Interviewer: An arginine sits on a loop of this target, a WYL domain-containing protein from Pseudomonadota, and meets a 90-residue minibinder.

Target sequence: MTAQLPCGAQDLLEAAIVQKRRLNLVCLNQADQQINYQHILPLDVFSREGVEWLSFMYADDHGGIRRVDINTAKILSFQAVDNRQPILQYQCS

Starting binder: SSARNALAELFLDLLAHIDDITDEILDKFLDGMKQFLKNMTEEEIRQYFRSYIDVAPEAGMSPKSVRRFRRRFRKVIKEILKEKEEEENQ

What surrounds that arginine?

Designer: It is the target's Arg22, salt-bridged to the binder's Glu9 and Asp13. Nearby, the binder's first and third helices cover target Met57, Ala59 and Ile65, on strands leading to and from the Asp60 to Gly64 turn. All structures and binding effects here are computed estimates, untested by experiment.

Interviewer: What does Arg4 to Gly do in the binder's first helix?

Designer: Computed binding goes up. Arg4 only grazes target His62 and Gly63. With glycine, binder Ser1 and Tyr48 gain hydrogen bonds to the backbone of target Asp61 and His62, so removing bulk may let the turn settle closer. This mutant becomes the parent, the design that further substitutions build on.

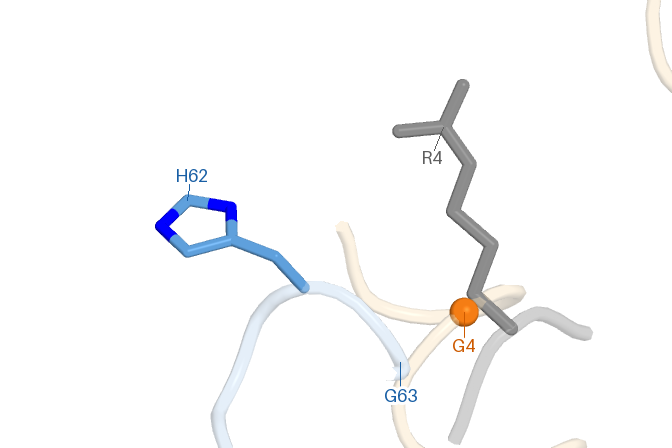
Arg4 to Gly beside His62 and Gly63, with the old side chain gray, the new one orange and target residues blue. The close-ups each come from a single predicted structure, whose polar contacts are dashed; the description keeps to bonds found in a majority of the models.

Interviewer: And Ala8 to Ser with Met61 to Asp?

Designer: That ranks far worse. Ser8 hydrogen-bonds to the target's Gly63 backbone, where alanine simply rested, but binder Leu12 loses target Ala59 and Ile65. Binder position 61, in a loop, has no stable contact either way. The lost nonpolar packing may matter, though neither substitution is isolated.

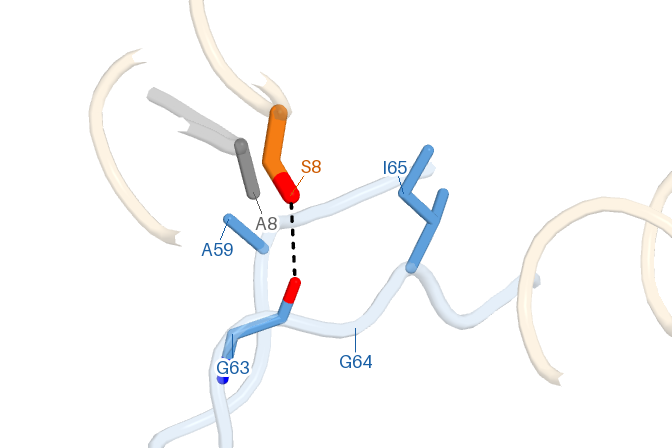
Ala8 to Ser near target Ala59, Gly63, Gly64 and Ile65.

Interviewer: What about Gly4 to Tyr with His17 to Asp?

Designer: The mutant comes out far behind in the prediction. Tyr4 merely skims target His62 and Gly63, and binder Ser1 loses its bond to target Asp61. That fits a preference for little bulk there, but Asp17 could contribute, despite making no lasting contact.

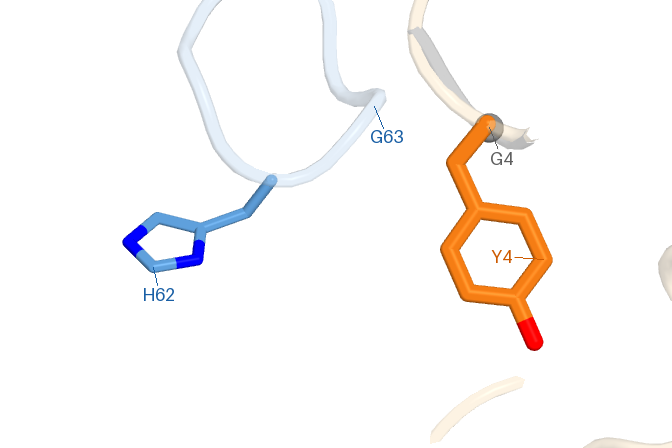
Gly4 to Tyr beside target His62 and Gly63.

Interviewer: Ala8 to Met together with Asp13 to Trp?

Designer: Computed binding drops steeply, and the model cannot place the binder reliably. In the parent, Ala8 lies against target Ala59 and Gly63 while Asp13 pairs with Arg22. Crowding or the missing charge could be responsible, but there are no trustworthy new contacts to read.

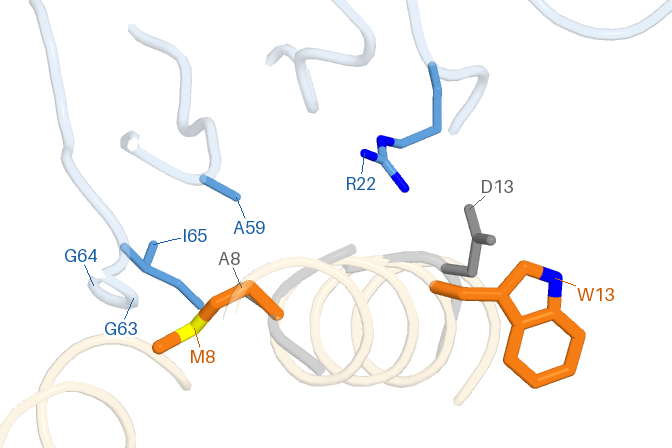
Ala8 to Met and Asp13 to Trp, with target Arg22, Ala59 and Gly63 to Ile65.

Interviewer: How do Ile18 to Arg and Gln47 to Arg fare?

Designer: They are predicted to be advantageous, and both enter the parent. Ile18, in a binder loop, had no consistent partner, whereas arginine lies along target Leu43 and hydrogen-bonds to its backbone. Binder Leu12 also gains target Leu41, although the Ser1 and Tyr48 bonds go. Position 47 stays out of contact, making Arg18 the likelier contributor.

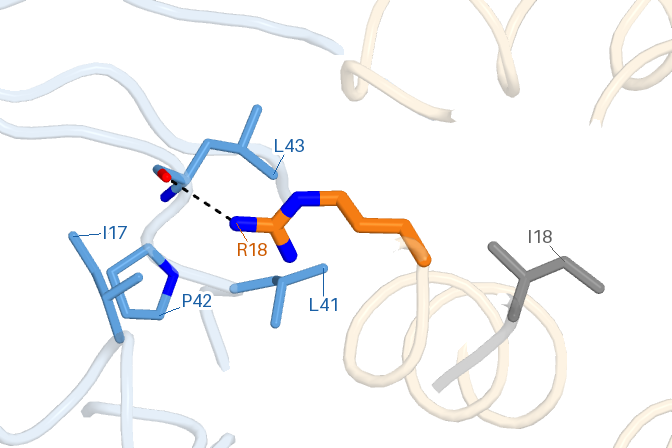
Ile18 to Arg near target Ile17, Leu41, Pro42 and Leu43, with the old binder overlaid on the new pose.

Interviewer: Then Leu12 to Asp with Arg18 to Tyr?

Designer: It is far inferior by the score. Leu12 nestles among target Arg22, Leu41, Met57, Tyr58, Ala59 and Ile65. Aspartate gives up the nonpolar contacts, pairing with Arg22 and touching target His39. The binder shifts, its Glu9 and Asp13 salt bridges break, and Tyr18 meets target Lys20 instead of Leu43. A charge probably suits that greasy patch poorly.

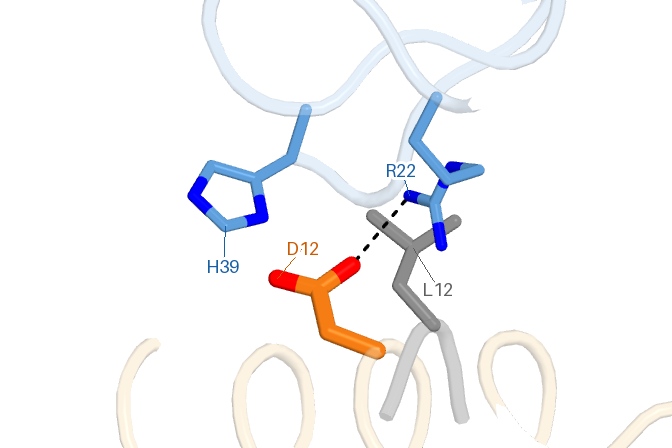
Leu12 to Asp near target Arg22 and His39, with the old binder overlaid on the new pose.

Interviewer: What happens with Arg18 to Lys and Glu58 to Lys?

Designer: Computed binding goes down. Lys18 keeps none of arginine's hold on target Leu43, suggesting that positive charge alone is insufficient. Binder position 58 remains marginal, though it now puts a like charge near target Arg67.

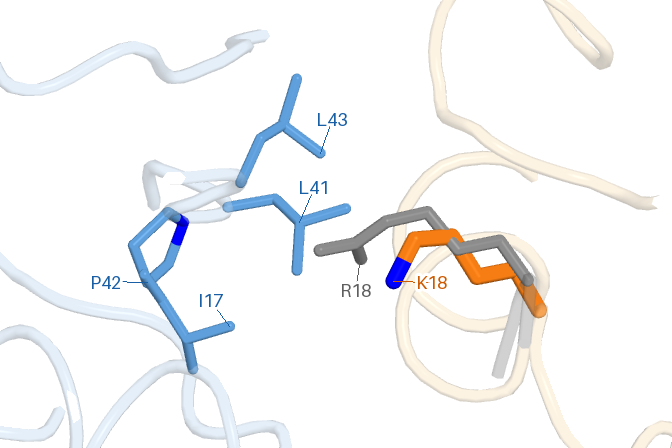
Arg18 to Lys near target Ile17, Leu41, Pro42 and Leu43.

Interviewer: And Tyr48 to Asn, in the third helix?

Designer: The ranking is essentially unchanged, so the parent stays. The ring's contact with target Gly63 gives way to a hydrogen bond with the His62 backbone, apparently an even trade.

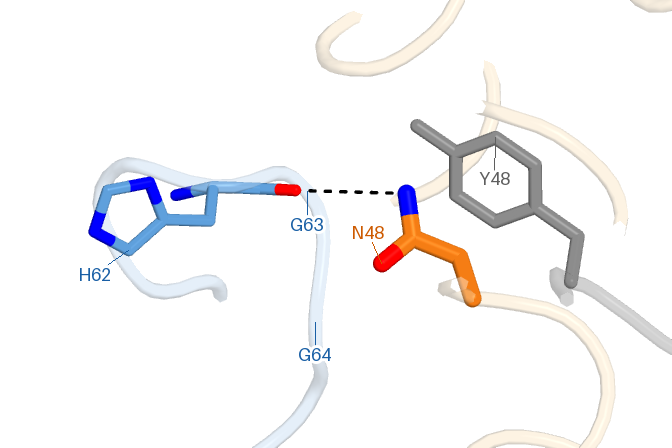
Tyr48 to Asn beside target His62, Gly63 and Gly64.

Interviewer: Asn5 to Val with Val55 to Leu?

Designer: The pair is predicted to be tolerated, without displacing the parent. Val5 rests on target Asp61, which asparagine only brushed. Leu55 keeps target Ile65 but loses Met57, and binder Tyr52 loses its bond to target Gly63. Gains and losses may cancel.

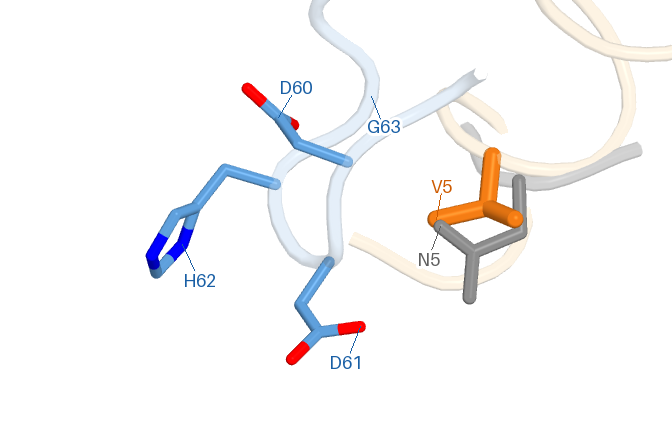
Asn5 to Val beside target Asp60, Asp61, His62 and Gly63.

Interviewer: What of Glu58 to Phe alone?

Designer: It ranks worse. Glutamate hardly reaches the target, while phenylalanine lies against target Met57 and Arg67 and forms a backbone hydrogen bond to the latter. Those added contacts don't explain the decline. Perhaps an acid near Arg67 helps even without close pairing.

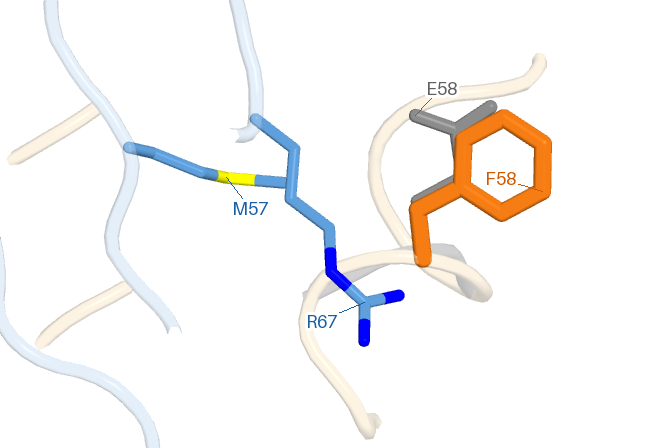
Glu58 to Phe beside target Met57 and Arg67.

Interviewer: How about Glu9 to Asn with Ala16 to Thr?

Designer: This one comes out behind in the prediction. The salt bridge to target Arg22 becomes a hydrogen bond, and Thr16 presses on target Lys20, which alanine just grazed. Meanwhile binder Leu12, His17 and Arg18 lose contacts with target Leu41, Lys20 and the Leu43 backbone, respectively. Either substitution might be unsettling that stretch.

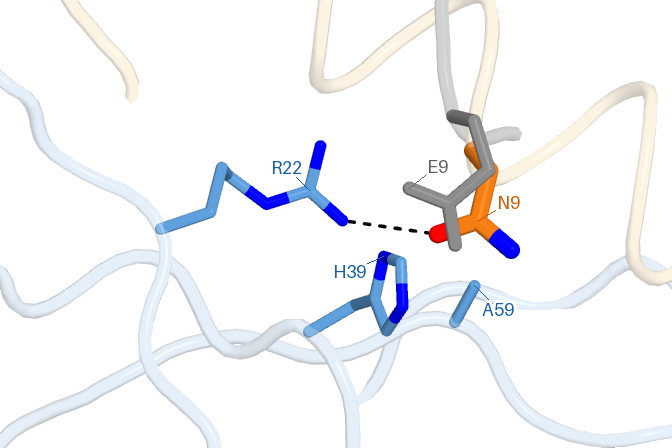
Glu9 to Asn near target Arg22, His39 and Ala59.

Interviewer: And Asp13 to Tyr?

Designer: It is predicted to be severely damaging. Tyrosine scarcely touches target Arg22, so the salt bridge is gone. Binder Arg18 also leaves target Leu43 and ends up near the like charge of Lys20. As a lone substitution, this is good evidence that the aspartate helps anchor the helix.

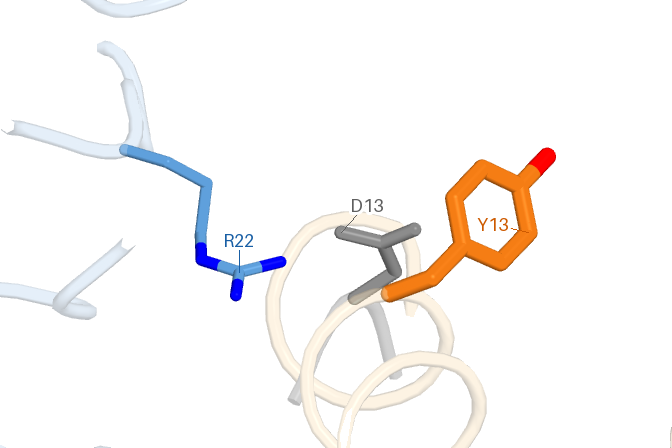
Asp13 to Tyr beside target Arg22.

Interviewer: What do Glu9 to Gln and Phe11 to Val give?

Designer: A mutant superior by the score, which becomes the parent. Gln9 swaps the salt bridge for hydrogen bonds to target Arg22, including one through the backbone. Val11 sits against target Ile65, which phenylalanine only skimmed. Binder Ala8 reaches Ile65 too, and Asn5 bonds to the target's Asp60 backbone. The helix may seat more closely, but the credit cannot be divided.

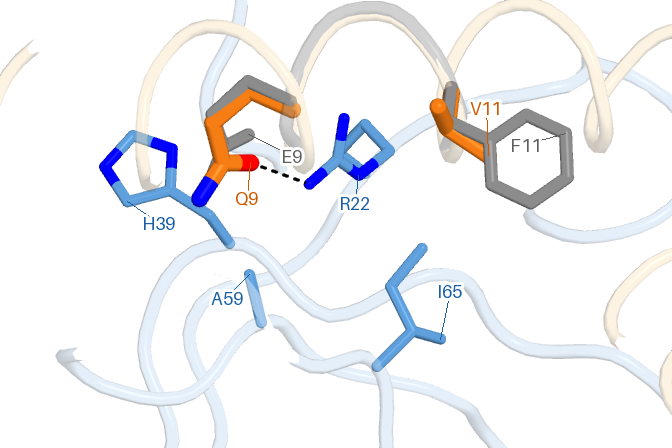
Glu9 to Gln and Phe11 to Val, with target Arg22, His39, Ala59 and Ile65.

Interviewer: Val55 to Phe with Ala59 to Glu, both on the binder?

Designer: Computed binding falls sharply. Both still touch target Met57, and Phe55 retains Ile65. Elsewhere, binder Arg18 stops lying along target Leu43, and binder Asp20 loses its salt bridge to target Lys20. Extra bulk, or charge against methionine, may lever that loop away.

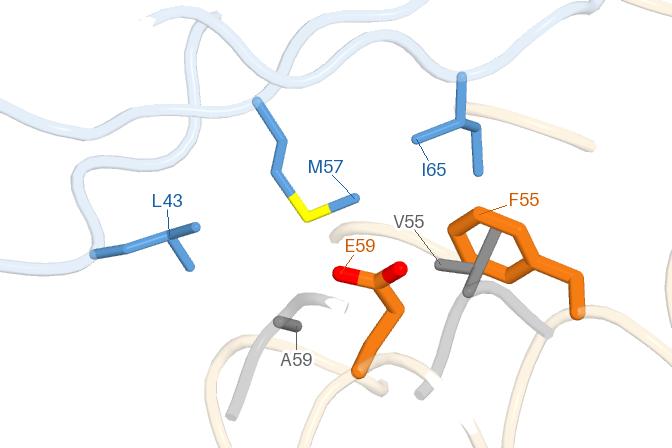
Val55 to Phe and Ala59 to Glu, with target Leu43, Met57 and Ile65.

Interviewer: And Leu12 to Ile with Val55 to Tyr?

Designer: That also ranks far worse. Ile12 keeps most of leucine's neighbors, and Tyr55 hydrogen-bonds to the target's Ile65 backbone, but both lose target Met57. The same Arg18 and Asp20 contacts disappear. An aromatic residue at 55 is a shared suspect, though it never appears alone.

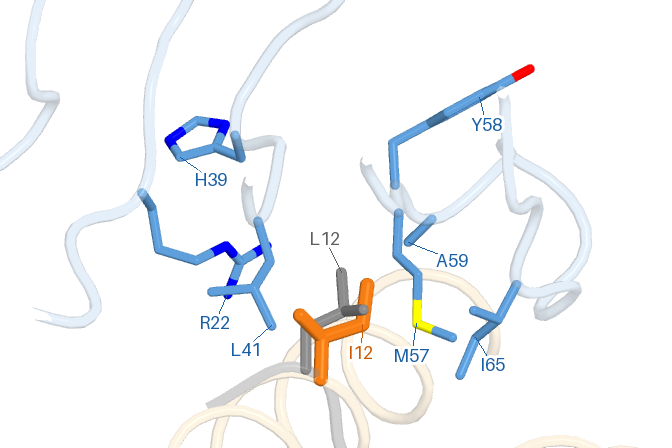
Leu12 to Ile among target Arg22, His39, Leu41, Met57, Tyr58, Ala59 and Ile65.

Interviewer: What about Ala8 to Arg with Tyr48 to Phe?

Designer: The pair comes out far behind in the prediction. Arg8 keeps target Gly63 but trades Ile65 for Ala59, while Phe48 loses tyrosine's contact with Gly63. Binder Asn5 and Val55 let go of target Asp60 and Met57. Since asparagine is tolerated at 48, crowding at 8 seems the likelier cause.

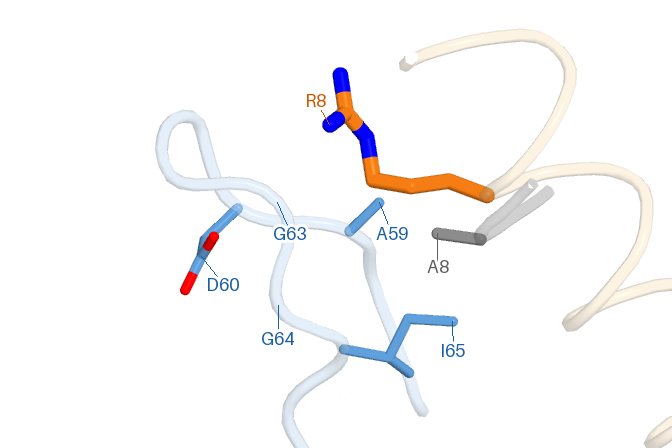
Ala8 to Arg near target Ala59, Asp60, Gly63, Gly64 and Ile65.

Interviewer: Which design is best overall?

Designer: The parent carrying Arg4 to Gly, Glu9 to Gln, Phe11 to Val, Ile18 to Arg and Gln47 to Arg. It ranks far better than the start, with a confidently predicted interface.

Final binder: SSAGNALAQLVLDLLAHRDDITDEILDKFLDGMKQFLKNMTEEEIRRYFRSYIDVAPEAGMSPKSVRRFRRRFRKVIKEILKEKEEEENQ

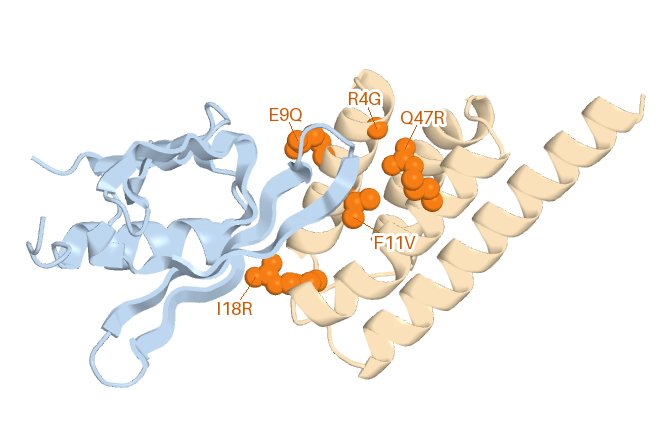
The final complex, with the target pale blue, the binder pale orange and side chains that differ from the start as orange spheres.

Interviewer: So what does this target want from a binder?

Designer: The predictions favor modest nonpolar side chains over target Leu41, Met57 and Ile65: binder Leu12 at the center, with Val11, Val55 and Ala59 around it. Beside the target's turn, they favor the small Gly4 and Ala8, with Tyr52 bonding to the Gly63 backbone. Target Arg22 is best met by Asp13 and, when Val11 is present, Gln9. Binder Arg18 holds target Leu43, Asp20 pairs with Lys20, and Glu58 is preferred near Arg67.

They argue most directly against aromatic replacements for Asp13 or Glu58. Paired substitutions also caution against bulk at binder positions 4, 8 and 55, and against charge at 12 or 59.